Scientist: How does a nanobody hold a site where greasy and aromatic side chains lie among charged helical residues and a polar loop? The target is FlgN from Halodesulfovibrio.

Its sequence is: MRVQPMDELITLLSKQAEQIEKLESHAATLAHDPQQIQRYRCILEEKARLLSGLAHLSQPITKKMPPEKATPVQHMLNRFSQSATTSMRIGSPFYMSALLYPQDHQPGQPNDLQLFIQQLKEQE

The starting nanobody is: AVQLQASGGGFVQPGGSLRLSCAASGFTVSDAMFGWFRQAPGKEREFVSYIDRSGDDTYYEDSVKGRFTISRDNSKNTVYLQMNSLRAEDTATYYCAALLPVRVGGKWEEQPYWGQGTQVTVSS

Structure prediction before any mutation:
């Protein structure tokens, strides 16, 4: 059975989103403990690192897609990755934690990567 | 309920000063990291400053260093951004956000809570 490029992309992005959620949950359990501040920072740095590489990681799949579908996808992934790169350059755990969470986000709602994945699924 | 009330914006001439306030309710400000972002029309959101839970780790964007100071008053449950030597390019809507660990559906999450924006306009 041949896997369509869009389905392959959704699978890749969903695995990355799951890993990011695990990192976020782990960091949240450490957030109140001053003795765990370095682990807290390292976990948030790993979240930023995963996002910073996301556009590049996705390129082998998006290259298989028609340009009219590939271009908007790559632009969105580049925006996620650029924000993550900026957060690491600044070195702010606050900025790293806020990646994917715009000013209109409410706790418990999907983050920007999860919303993007939902939008891709709806285009099928 | 967790709420942030941002205030203190206004109109000011270049070289003037303003102090923004971010008053918290529903939690104690020392339990959260706080950040200020700003956004001008047609521009990307810009990270301005943050202060950690202890108050010892602060950050300022390069264009505001030496002019802006973030601080915290635990007795008033409020975070401040003192803005001195204001310039036209500081004109933007300013948003405060708190990064607070909460339990959602039995799991710890740490996502930002946003205040409403407050407008700062620096003009002759």
């Amino acid at each position: 059975m041949r896997v369509q490029p869009m389905d392959e992309l959704i699978t890749l992005l969903s695995k990355q989103a799951e890993q990011i959620e695990k990192l976020e949950s782990h960091a949240a359990t450490l957030a109140h403990d001053p003795q765990q501040i370095q682990r807290y920072r390292c976990i948030l740095e790993e979240k930023a690192r995963l996002l910073s590489g996301l556009a590049h990681l996705s390129q082998p799949i998006t290259k298989k897609m028609p340009p009219e579908k590939a271009t908007p996808v790559q632009h969105m992934l580049n925006r996620f990755s650029q924000s993550a790169t900026t957060s690491m350059r600044i070195g702010s755990p606050f900025y790293m934690s806020a990646l994917l969470y715009p000013q209109d986000h409410q706790p418990g709602q999907p983050n920007d990567l999860q919303l993007f994945i939902q939008q891709l699924k709806e285009q099928e | 309920a967790v709420q942030l009330q941002a205030s203190g914006g206004g109109f000011v001439q270049p070289g003037g000063s303003l102090r923004l306030s971010c008053a918290a309710s529903g939690f104690t400000v020392s339990d959260a990291m706080f950040g200020w972002f700003r956004q001008a029309p047609g521009k990307e959101r810009e990270f301005v400053s943050y202060i950690d839970r202890s108050g010892d780790d602060t950050y300022y964007e390069d264009s505001v260093k030496g002019r802006f100071t973030i601080s915290r008053d635990n007795s008033k449950n409020t975070v401040y951004l003192q803005m001195n030597s204001l310039r036209a390019e500081d004109t933007a809507t300013y948003y405060c956000a708190a990064l607070l660990p909460v339990r959602v559906g039995g799991k710890w999450e740490e996502q930002p809570y946003w205040g409403q924006g407050t407008q700062v306009t620096v003009s002759s």

Colleague: It has to cover the nonpolar surface while leaving polar groups with partners. Every structure and binding effect we discuss is computed, not measured. Numbering runs sequentially along each chain, without an antibody scheme.

Scientist: Binder G35, in CDR1, only grazes target F94. Is the G35V mutant a poorer binder than the starting design?

Colleague: Yes, it is predicted to be far poorer, with no reliable pose. There may be too little room for a side chain here.

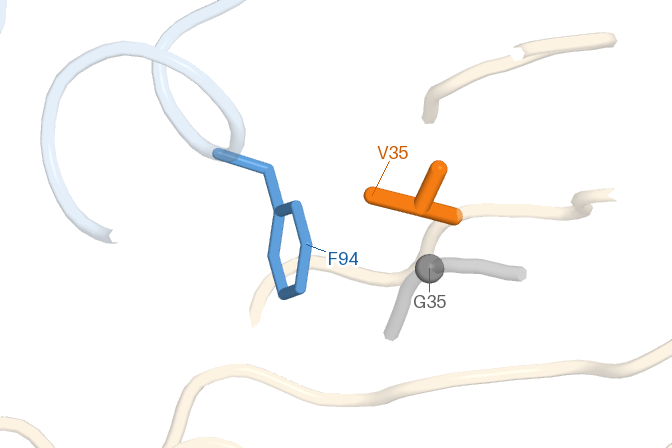
G35V beside target F94, with the old residue gray, the new one orange and the target blue. These views use one predicted model apiece and draw its polar contacts as dashes; the text follows the consensus of the predictions, so the two can differ.

Scientist: Binder P112, in CDR3, rests against target A98 and Y101. Does P112D disrupt association?

Colleague: Yes, severely in the prediction, and no convincing complex forms. Aspartate probably suits this nonpolar contact poorly, and it lacks proline's backbone restraint.

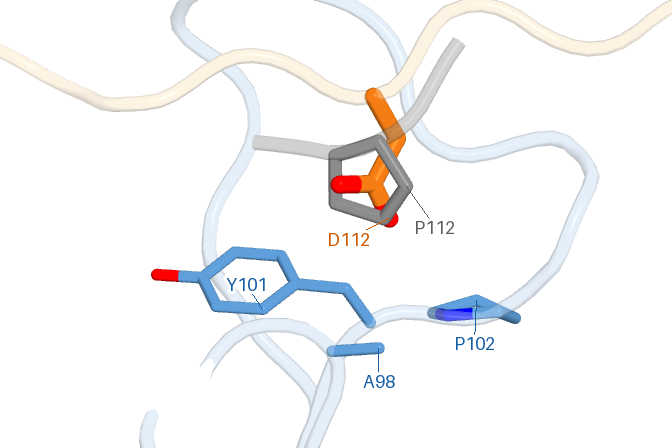
P112D with target A98, Y101 and P102.

Scientist: Is P112Y, at that same contact, better, worse or the same?

Colleague: Predicted binding is far worse, again without a dependable pose. Tyrosine may be too bulky, or the loop may need proline's shape.

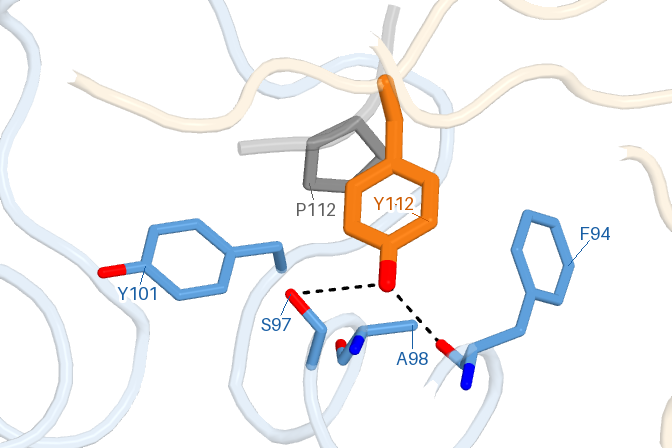
P112Y with target F94, S97, A98 and Y101.

Scientist: Binder P101, also in CDR3, touches target A31. Does P101I make a poorer binder?

Colleague: No, a better one by prediction, and it becomes the best design so far. Isoleucine meets target A28 and H32, and its branched hydrocarbon plausibly covers that helix end better. Binder R53 also gains contact with target H32, while binder W108 leaves target A28 and T29.

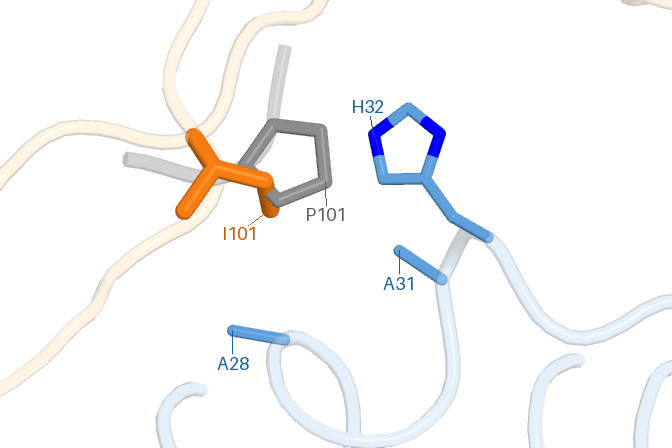
P101I with target A28, A31 and H32.

Scientist: With P101I carried forward, binder R53 in CDR2 hydrogen-bonds to the backbone of target A31 and leans on H32. Does R53Y disrupt association?

Colleague: Yes, modelled association suffers badly, leaving no trustworthy pose. Tyrosine probably cannot reproduce arginine's flexible reach to that backbone.

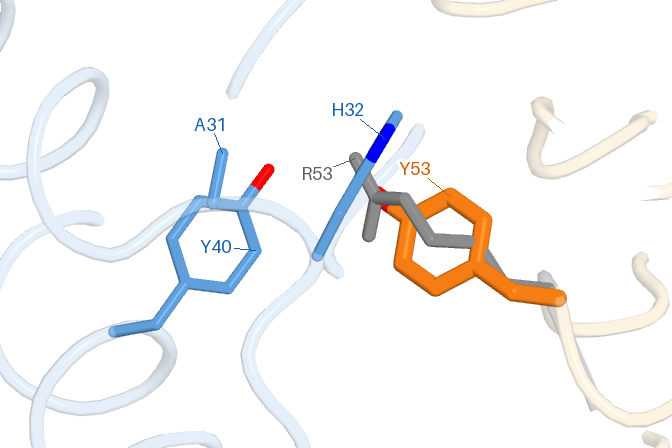
R53Y with target A31, H32 and Y40.

Scientist: Binder Y50, in CDR2, covers target S92, P93 and F94. How does Y50I compare with the best design so far?

Colleague: It is expected to bind far worse. Isoleucine keeps target S92 and F94 and adds target Y95, but loses P93. The hydrogen bond from binder Q39 to target Q103 also goes. A broad ring seems to fit this surface better than a short branch.

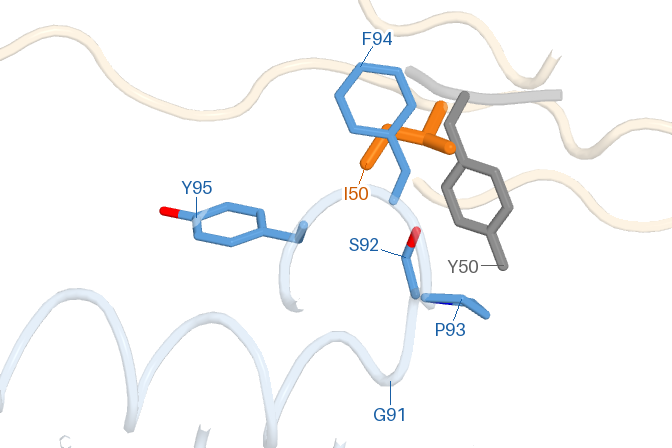
Y50I with target S92, P93, F94 and Y95.

Scientist: Binder Q111, in CDR3, contacts target Y101 and hydrogen-bonds to the backbone of target G108. Is Q111G a poorer binder?

Colleague: Yes, far poorer as computed, with no settled pose. Glycine removes the side chain and may also loosen the loop.

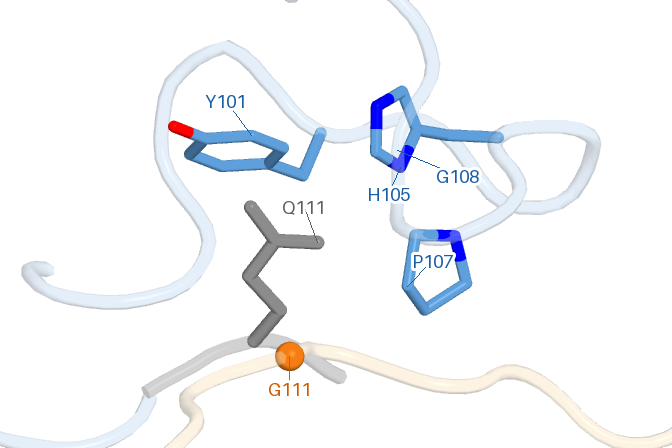
Q111G with target Y101, H105, P107 and G108.

Scientist: Back at binder G35, which just brushes target F94, does G35W disrupt association?

Colleague: Yes, predicted association is much weaker. Tryptophan reaches target P93 and F94, but the pose shifts and binder M33 loses both. Together with valine, this suggests that added bulk crowds the site.

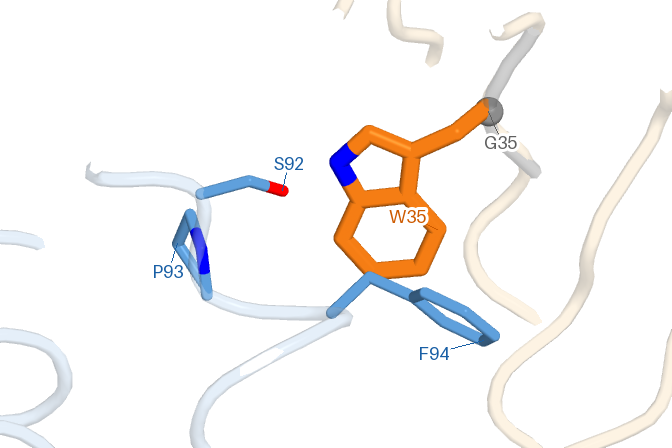
G35W with target S92, P93 and F94, the old binder laid onto the new pose.

Scientist: Is P112A better, worse or the same, with a small side chain replacing the proline against target A98 and Y101?

Colleague: Far worse in the prediction, with no credible pose. Charged, large and small replacements all fare badly, which points to proline's own shape and rigidity.

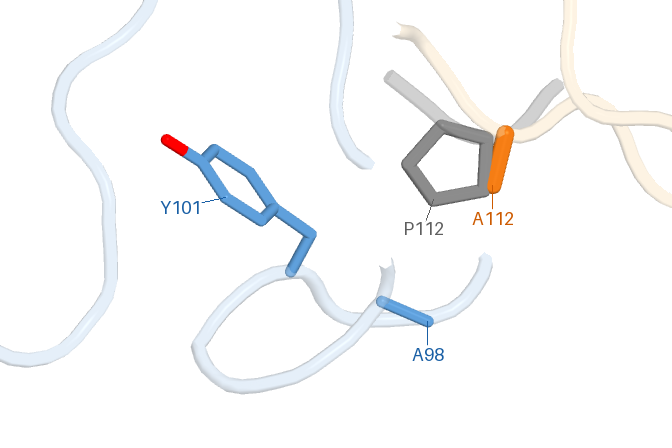
P112A with target A98 and Y101.

Scientist: Binder Y113, in CDR3, lies against target P107. Is Y113H a poorer binder?

Colleague: Yes, it is predicted to be much poorer and cannot be placed reliably. Histidine keeps a ring, but may be too polar a partner for proline.

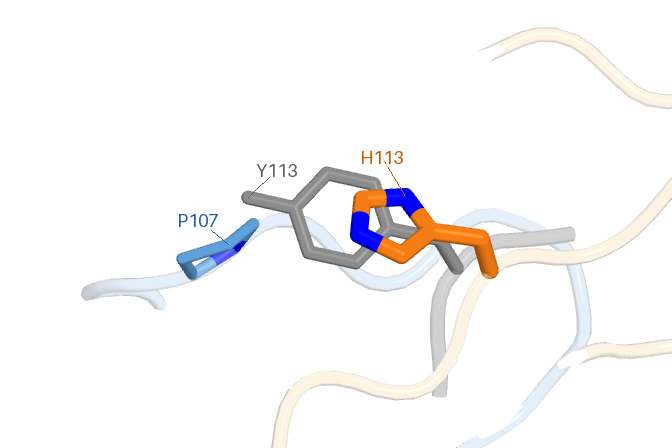
Y113H with target P107.

Scientist: Does Y113L, at the same contact with target P107, disrupt association?

Colleague: No, computed association is about unchanged. Leucine still touches P107, so nonpolar contact seems to matter more than aromaticity. The best design so far keeps its tyrosine.

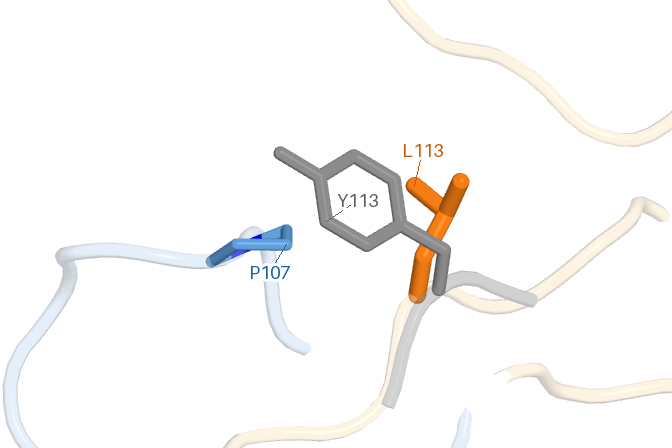
Y113L with target P107.

Scientist: Binder E110, in CDR3, touches target A28 and Y40 and hydrogen-bonds to target Y40 and S97. Is E110Y better, worse or the same?

Colleague: Modelled binding is far worse, without a clear pose. Glutamate can accept hydrogen bonds from both hydroxyls, an arrangement the larger tyrosine probably cannot match.

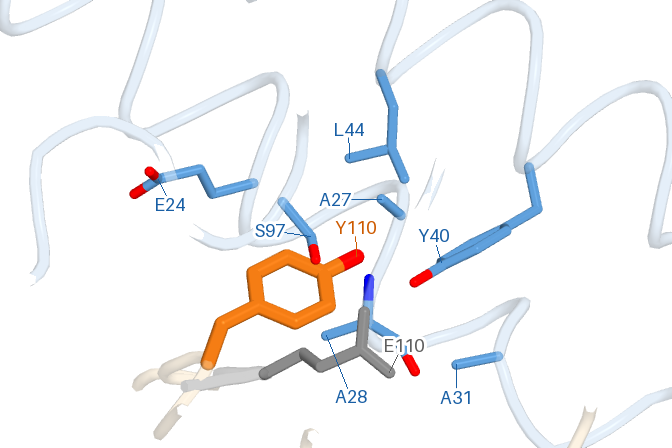
E110Y with nearby target residues, including A28, Y40 and S97.

Scientist: Q111H replaces the binder glutamine that meets target Y101 and the G108 backbone. Is this mutant a poorer binder?

Colleague: Yes, poorer by prediction, though less drastically than with glycine. Histidine contacts target H105 and P107 instead, and binder Y113 loses P107. The ring may be giving up target Y101 only to displace a neighbour.

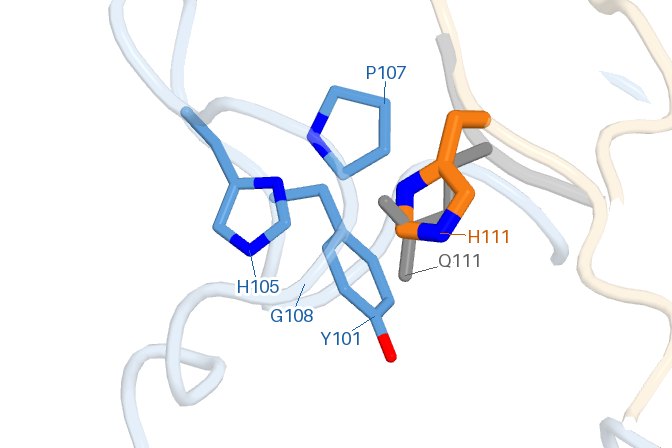
Q111H with target Y101, H105, P107 and G108.

Scientist: Binder L99, in CDR3, sits against target F94 and S97. Does L99Y disrupt association?

Colleague: Yes, a large loss is predicted, and no reliable complex emerges. The space beside F94 may not accommodate a longer, rigid side chain with a polar tip.

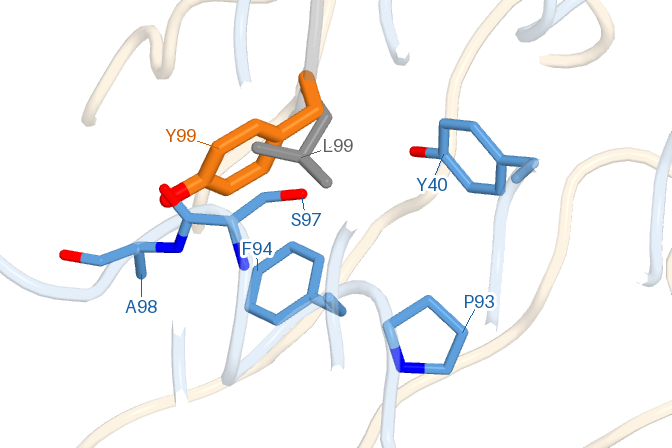
L99Y with target Y40, P93, F94, S97 and A98.

Scientist: Binder Y59, in CDR2, rests on target I90. Is Y59A better, worse or the same?

Colleague: Better in predicted binding, so it joins P101I in the best design so far. Alanine hardly reaches target I90 and S92, so its own contacts don't explain the gain. Elsewhere, binder F37 meets target A98, binder R45 hydrogen-bonds to that residue's backbone, and binder D62 forms a salt bridge with target R89. Binder V104 and Q111 both lose target G108. Removing the ring may let the framework settle more closely.

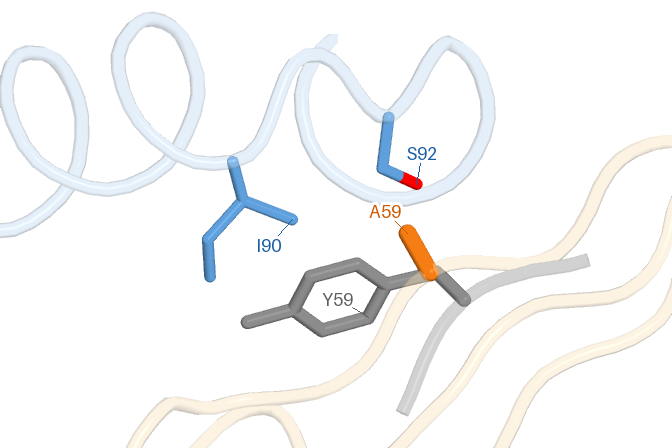
Y59A with target I90 and S92.

Scientist: With both substitutions in place, binder R53 still bonds to the backbone of target A31 and touches H32. Is R53Y a poorer binder in this setting?

Colleague: Yes, again far poorer as computed, with no dependable pose. The apparent need for arginine's reach persists after Y59A.

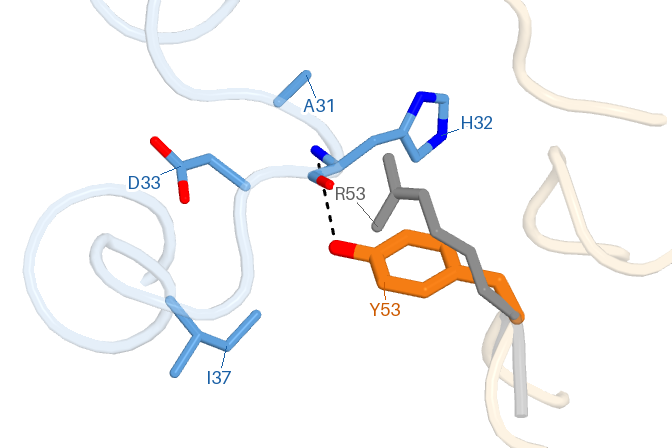
R53Y with target A31, H32, D33 and I37.

Scientist: Which design is best overall?

Colleague: The one carrying P101I and Y59A. It is predicted to bind far better than the start, and its interface is modelled with confidence.

Its sequence is: AVQLQASGGGFVQPGGSLRLSCAASGFTVSDAMFGWFRQAPGKEREFVSYIDRSGDDTAYEDSVKGRFTISRDNSKNTVYLQMNSLRAEDTATYYCAALLIVRVGGKWEEQPYWGQGTQVTVSS

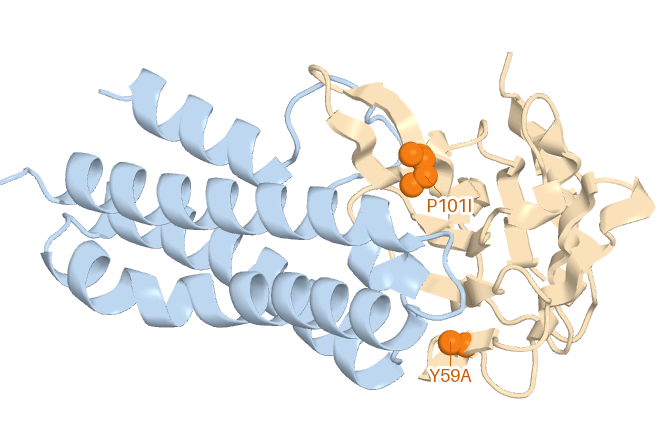
The whole final complex, with the target pale blue, the binder pale orange, and the P101I and Y59A side chains as orange spheres.

Scientist: What does this target want from a binder?

Colleague: The predictions favor a close nonpolar fit around target F94, supplied by binder F37, F47, Y50, A97 and L99. Of the variants compared, they prefer the tyrosine ring at binder position 50, leucine at 99 and glycine at 35. Nearby, small alanine is favored over tyrosine at 59.

Toward target A28 to Y40, they favor branched, nonpolar isoleucine at binder position 101, with binder R53 and E110 providing hydrogen bonds. Along target A98 to P107, they favor binder Q111, the rigid P112, and either tyrosine or leucine at 113. Salt bridges from binder E44, D57, D62 and K107 appear in the final model, but no substitution tests them.

The changes to avoid, by these predictions, are added bulk at binder position 35, tyrosine at 53, 99 or 110, isoleucine at 50, glycine or histidine at 111, histidine at 113, and loss of the proline at 112.